# Side-chain swaps in a minibinder against Arabidopsis glutathione S-transferase U8

The target is the GST C-terminal domain of glutathione S-transferase U8 from Arabidopsis thaliana.

Target sequence: DPYERAMARFWAKYVDEKVMLAVKKACWGPESEREKEVKEAYEGLKCLEKELGDKLFFGGETIGFVDIAADFIGYWLGIFQEASGVTIMTAEEFPKLQRWSEDFVGNNFIKEVLPPKEKLVAV

Starting binder: SEEALEELAERFEELKEKIEEAIEGGEEVPEELVEELEEIKDEAYEILLEMEAAGMDVDDAQKLLKEVKNIQQYQQFHEMMRFMRNQ

The predicted pose of the binder on its target:
């Protein structure tokens, strides 16, 4: 469906270029811009949570293009937040994304490509 | 499309080794490797979209893209940790 492909491209670019950029700037960009970048990341995550809605994955019942594009939310965002001390996404304010991240990280395909946690601690 | 994917995967594997070596050695990842990783990511996205539009099986392209994005995020985490340690 051409419409569904166009929407998938839109959301993938949205996550990759807007949301991830704001998260990176909030976590280790200038302190003077942190509040602004946290708000931008928060709003972007809210848009993603609305798009996810009650679906299991962004692709519906299976992992699709947008889920792959949004993968940093499922694993790396929490790591970035813990290391930087900057909080953007919480389970209380983003329950659907939280549930999605647990299902996404638990998928065997995705687990095969994640680095072992002990490597992250040793760095 | 399949040939392009295979060639991109080879480029990525070589780049991945260099990036991981720098990280494990505690060194800064050279900017040119970071830039090449971004280029590979962009190419992987385009290949995935082309294969999907052609109705092809996209599993290998999706896996490659996920691996590329994971290394990029690992590199970014490494740089953040280096910055915090050097303050």
């Amino acid at each position: 469906d051409p419409y569904e492909r166009a929407m998938a491209r839109f959301w993938a670019k949205y996550v990759d270029e807007k949301v991830m950029l704001a998260v990176k700037k909030a976590c280790w960009g200038p302190e003077s811009e942190r509040e602004k970048e946290v708000k931008e990341a928060y709003e972007g995550l809210k848009c993603l949570e609305k798009e996810l809605g009650d679906k299991l994955f962004f692709g519906g019942e299976t992992i699709g293009f947008v889920d792959i594009a949004a993968d940093f939310i499922g694993y790396w965002l929490g790591i970035f937040q813990e290391a930087s001390g900057v909080t953007i996404m919480t389970a209380e304010e983003f329950p659907k994304l939280q549930r999605w991240s647990e299902d996404f990280v638990g998928n065997n395909f995705i687990k095969e490509v994640l680095p072992p946690k002990e490597k992250l601690v040793a760095v | 499309s399949e040939e392009a994917l295979e060639e991109l995967a080879e480029r990525f594997e070589e780049l991945k080794e260099k990036i991981e070596e720098a990280i494990e050695g505690g060194e800064e990842v050279p900017e040119e490797l970071v830039e090449e990783l971004e280029e590979i990511k962009d190419e992987a996205y385009e290949i995935l979209l082309e294969m999907e539009a052609a109705g092809m099986d996209v599993d290998d392209a999706q896996k490659l893209l996920k691996e590329v994005k994971n290394i990029q995020q690992y590199q970014q985490f490494h740089e953040m940790m280096r910055f915090m340690r050097n303050q």

All structures and binding effects here are computed rather than measured, so they could be mistaken.

## Helix 3 and the neighboring face of helix 2

The first swap is K66L, on binder helix 3. Lys66 lies against target Ile110 and Val113 and forms a salt bridge with Asp71. Against the starting design, K66L wins on predicted binding by a wide margin. Leucine gives up the salt bridge but still touches all three residues and adds target Ile68 and Phe109. This mostly hydrophobic patch probably suits a nonpolar side chain better than a charge that is costly to bury. This variant becomes the current lead.

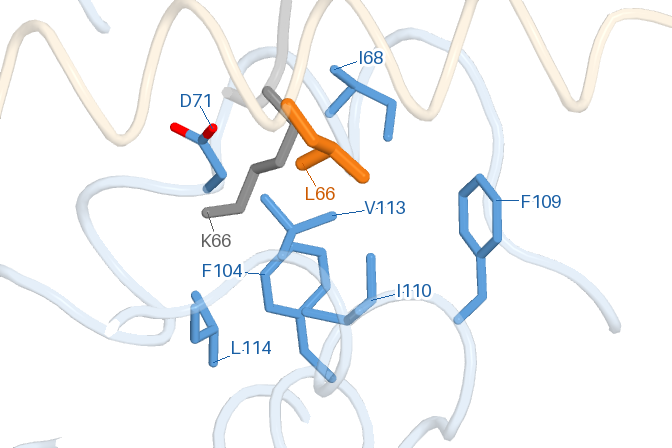
K66L among target Ile68, Asp71, Phe109, Ile110 and Val113, with the old side chain gray, the new one orange and target residues blue. In every panel, a dashed line is a polar contact in that particular model; some don't hold up in repeat predictions, and the text doesn't count them.

Next come A53S on helix 2 and K63E on helix 3. Ala53 touches target Arg5, while Lys63 meets target Phe109 and pairs with Glu112. Predicted affinity comes back flat. Serine only grazes Arg5, and glutamate keeps Phe109 without the salt bridge, suggesting that this ion pair contributes little. Neither swap is kept.

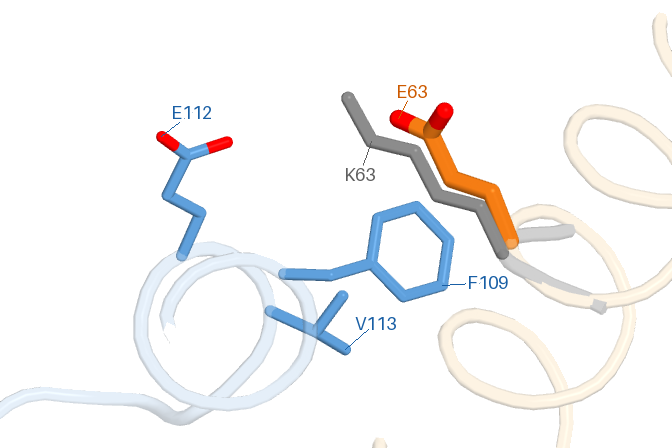
K63E beside target Phe109, Glu112 and Val113.

E46A changes a helix 2 glutamate paired with target Arg9, and L65F changes a helix 3 leucine resting on target Ile68. Predicted affinity for this variant stays about the same. Alanine has no lasting contact, and the larger ring finds no partner beyond Ile68. The current lead stands.

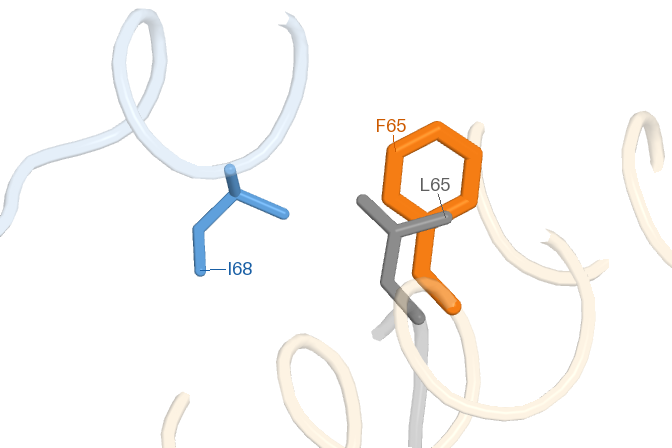
L65F next to target Ile68.

## The far end of helix 3

Q76Y is paired with F77D. Binder Gln76 skims target Lys24, while Phe77 sits among target Trp76, Ile79, Phe80, Ala83 and Leu120. Against the current lead, the pair is predicted to tie on binding and is left out. Tyrosine picks up target Met20, but aspartate retains only Phe80. The contacts don't explain why shedding so much hydrophobic packing is tolerated.

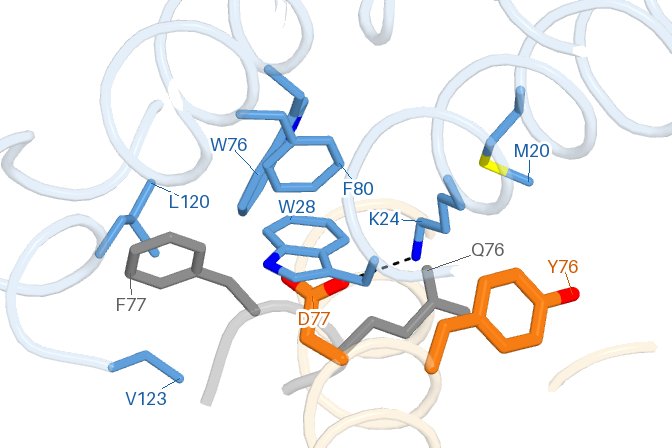
F77D and Q76Y with target Met20, Lys24, Trp76, Phe80 and Leu120.

R85P replaces an arginine near the binder's C-terminus that just brushes target Val123. The affinity prediction reads flat, so arginine stays. Proline makes no stable target contact, and its tendency to break helices probably matters little this close to the chain's end.

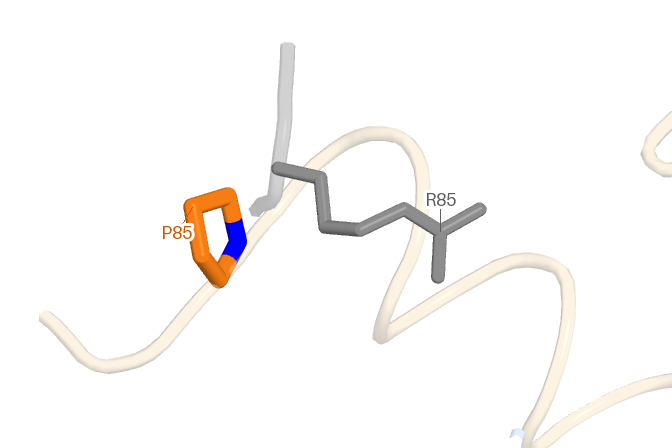
R85P, with the old binder overlaid on the new pose and no target residue near enough to draw.

## Across both contact helices

Y45R on helix 2 comes with Q76E. Tyr45 rests on target Ala12 and Phe65, and binder Gln76 is at the fringe of target Lys24. Predicted affinity is essentially unchanged, and neither swap is kept. Arginine forms a salt bridge with target Asp16, and glutamate forms one with Lys24. These ion pairs may offset the lost aromatic packing.

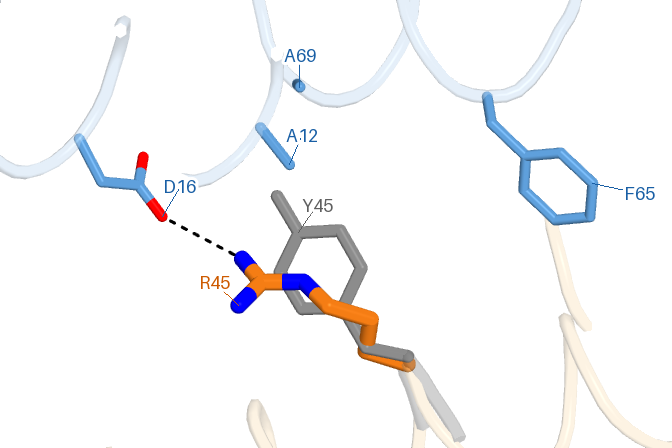
Y45R near target Ala12, Asp16, Phe65 and Ala69.

L49M and L66Y replace two binder leucines. Leu49, on helix 2, touches target Arg9 and Phe65, and Leu66 fills the patch around target Ile68 and Phe109. This variant is expected to lose to the current lead on binding. Methionine shifts to target Arg5, while tyrosine trades target Phe109 for Phe104. Tyrosine may be too bulky or polar here, though either swap could be responsible.

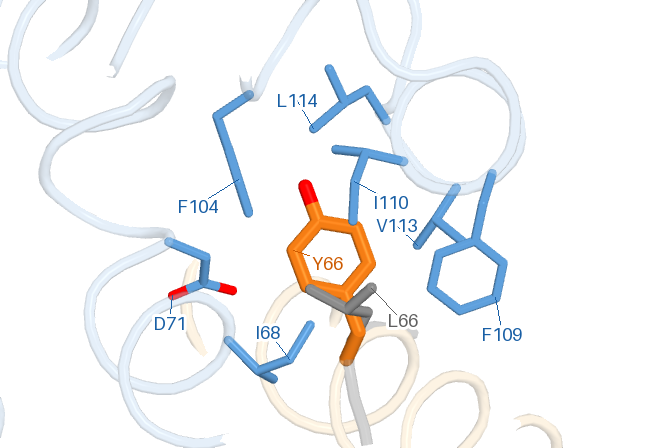
L66Y among target Ile68, Asp71, Phe104, Phe109, Ile110 and Val113.

E67L and N70M sit midway along helix 3. Glu67 touches target Val113, while Asn70 meets target Pro115 and hydrogen-bonds to Trp76 and the Val113 backbone. Predicted affinity comes out level. Leucine keeps Val113, and methionine lies against target Trp76, Leu114 and Pro115, perhaps replacing hydrogen bonds with packing of similar value. The current lead is unchanged.

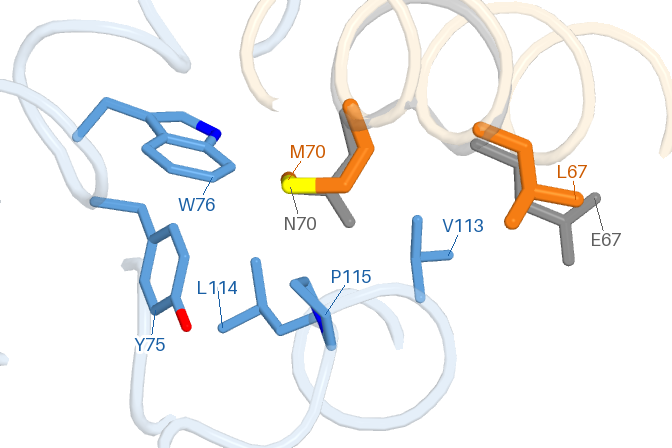
N70M and E67L with target Trp76, Val113, Leu114 and Pro115.

Q76E returns alongside M80F, also on helix 3. Gln76 hardly reaches target Lys24, and Met80 leans on target Trp28. Predicted affinity stays about where it was. Glutamate again pairs with Lys24, and phenylalanine spreads across target Cys27, Trp28, Ala83 and Ser84. The extra contacts bring no evident benefit, and both swaps are dropped.

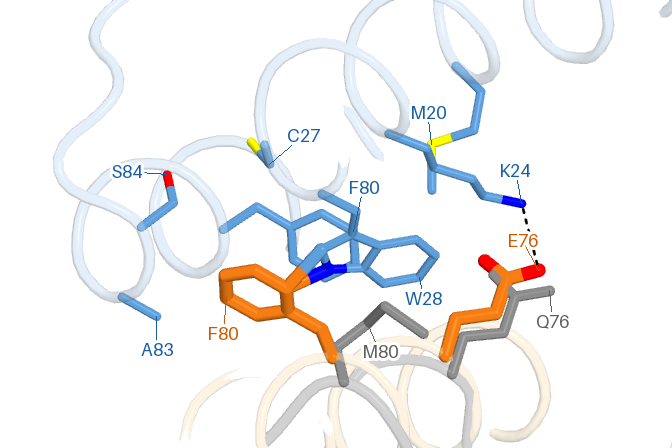
M80F and Q76E with target Lys24, Cys27, Trp28, Ala83 and Ser84.

L49T and M80S put small polar groups where Leu49 meets target Arg9 and Phe65 and where Met80 meets target Trp28. On computed binding, the variant ties with the current lead, which stays. Threonine only skims its two neighbors, while serine still reaches Trp28. Neither position seems to require a large hydrophobic side chain.

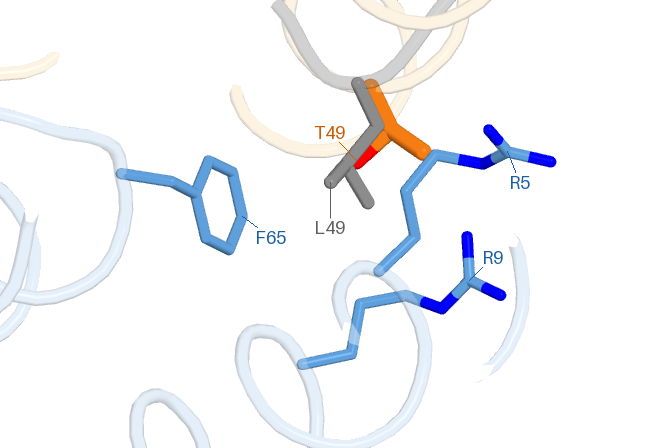
L49T beside target Arg5, Arg9 and Phe65.

## Around target Phe109 and Phe65

D59K and K63R lie early in helix 3. Asp59 grazes target Phe109, and Lys63 touches that ring while pairing with target Glu112. Predicted affinity is sharply up, and both swaps join K66L in the current lead. Binder Lys59 still only grazes Phe109, while Arg63 lies on target Phe109 and Val113, without the salt bridge in this model. Arginine's broad guanidinium group may pack better, or the more positive charge may suit the area around Glu112. Neither swap is tested alone.

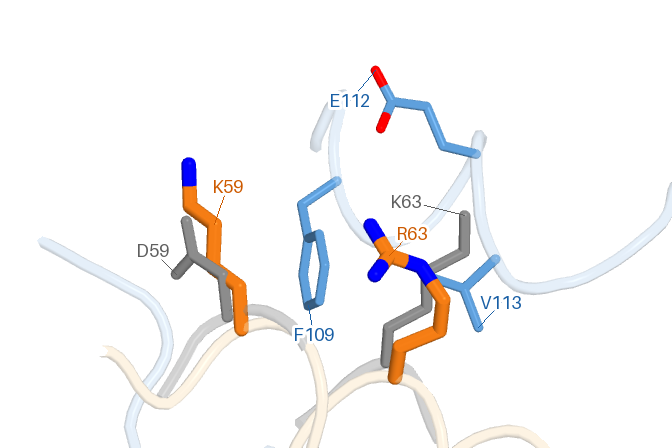
K63R and D59K near target Phe109, Glu112 and Val113.

The next variant combines L48Y on helix 2 with Q73G on helix 3. Leu48 touches target Phe65, and Gln73 rests on target Phe72 and Trp76. Predicted affinity goes up, and both swaps are carried forward. Tyrosine keeps the Phe65 contact and adds a hydrogen bond to its backbone, while glycine scarcely reaches target Trp76 and Phe80. The new bond is a plausible cause, but removing the glutamine could also help the helix settle.

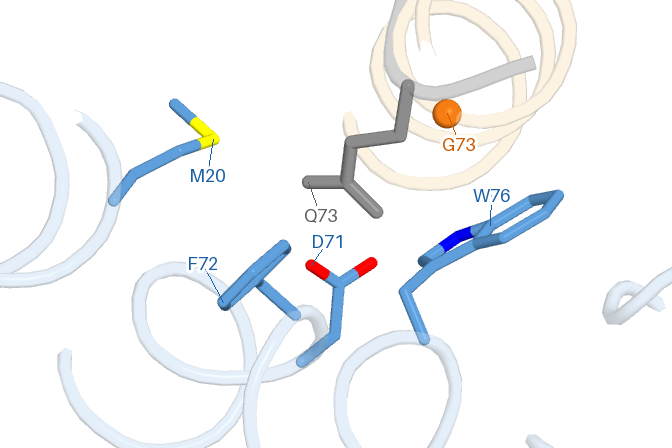
Q73G with target Met20, Asp71, Phe72 and Trp76.

## Around target Asp16, Phe65 and Trp28

Y45V is tested alone. In the current lead, Tyr45 touches target Ala12, Asp16, Phe65 and Ala69 and hydrogen-bonds to Asp16. Against that design, Y45V loses on predicted binding. Valine retains only Phe65, presumably because it is too short to span the site and has no polar tip.

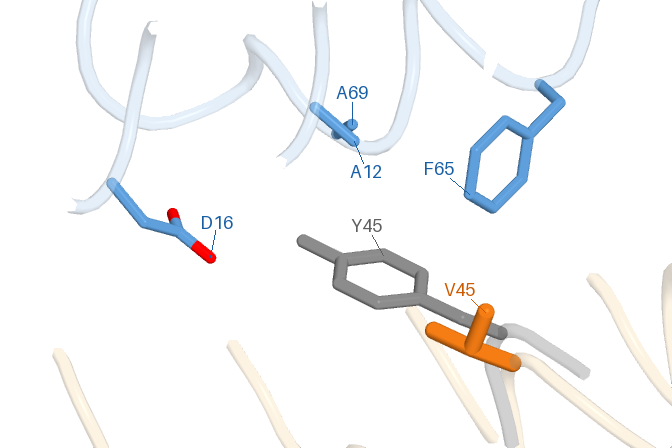
Y45V facing target Ala12, Asp16, Phe65 and Ala69.

Y48S comes with F83Y. Tyr48 has packing and a backbone hydrogen bond with target Phe65, while Phe83, late in helix 3, covers target Trp28 and Gly29. The affinity prediction points down. Serine still touches Phe65 but loses the bond, and the new tyrosine adds one to the Gly29 backbone. Losing binder Tyr48 probably outweighs that addition, though the two effects aren't separated.

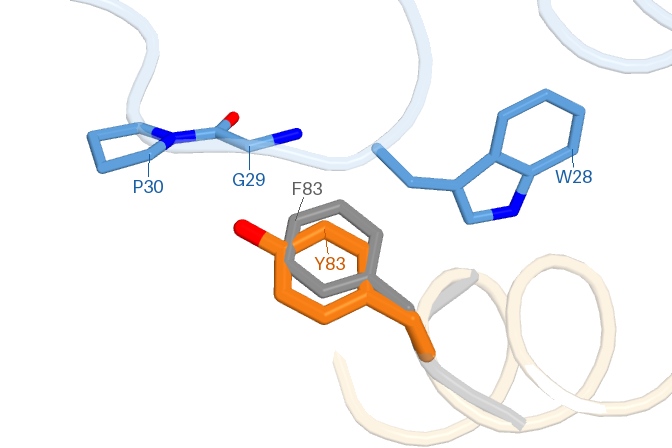
F83Y beside target Trp28, Gly29 and Pro30.

Y45W and G73A enlarge two binder residues. Tyr45 spans target Ala12, Asp16, Phe65 and Ala69, and Gly73 makes only glancing contact with target Trp76 and Phe80. Predicted affinity for this variant falls. Tryptophan adds target Ile68 but loses Asp16, and alanine settles against Trp76. The missing Asp16 hydrogen bond may be the cost, although alanine could contribute.

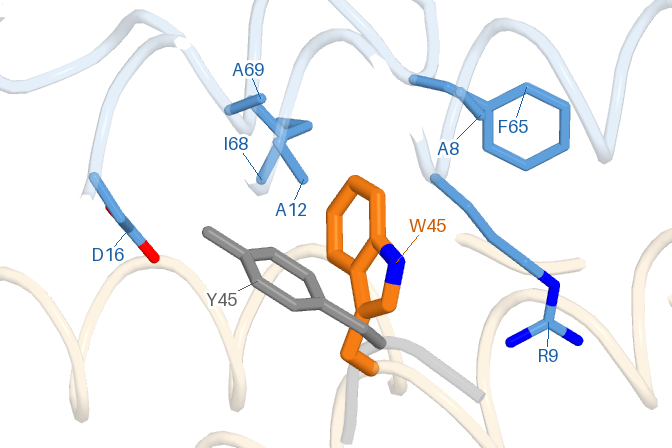
Y45W among target Ala12, Asp16, Phe65, Ile68 and Ala69.

Y45L exchanges the same tyrosine, with its ring on target Phe65 and its hydrogen bond to Asp16, for a medium-sized aliphatic residue. Against the current lead, it is predicted to lose on binding. Like valine, leucine holds only Phe65, which suggests that hydrophobicity alone is not enough here.

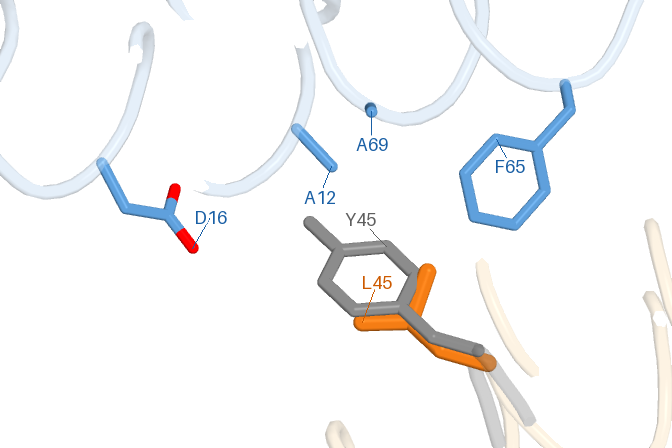
Y45L with target Ala12, Asp16, Phe65 and Ala69.

## The whole interface

The best design overall carries L48Y, D59K, K63R, K66L and Q73G, and is predicted to bind far better than the start.

Final binder: SEEALEELAERFEELKEKIEEAIEGGEEVPEELVEELEEIKDEAYEIYLEMEAAGMDVKDAQRLLLEVKNIQGYQQFHEMMRFMRNQ

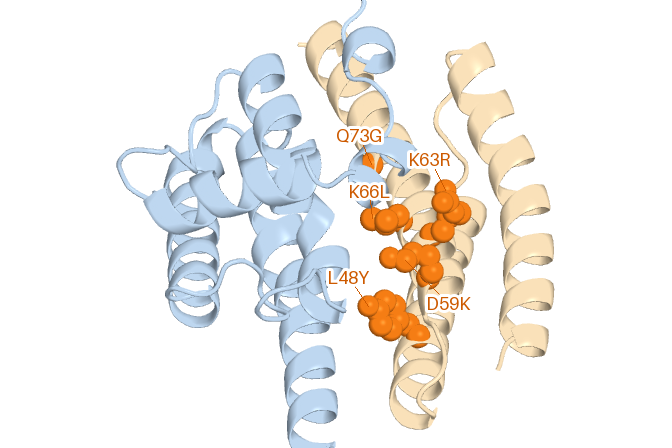
The final complex, with the target pale blue, the binder pale orange and side chains that differ from the start as orange spheres.

The predictions most clearly favor leucine at binder position 66, in the hydrophobic patch formed by target Ile68, Phe109, Ile110 and Val113. Nearby they favor binder Lys59 and Arg63 together. In the final model both touch target Phe109, and the arginine also pairs with Glu112.

On helix 2, they favor long side chains with polar tips. Binder Tyr45 links target Phe65 and Asp16, and the only replacement to tie, arginine in an earlier double swap, also reaches Asp16. Binder Tyr48, favored together with Gly73, hydrogen-bonds to the target's Phe65 backbone.

The predictions argue against lysine at binder position 66, valine or leucine at 45, and the pairs L49M/L66Y, Y48S/F83Y and Y45W/G73A. The variants involving binder positions 76, 77, 80 and 85 leave predicted affinity about level, so added contacts there should not be assumed to help.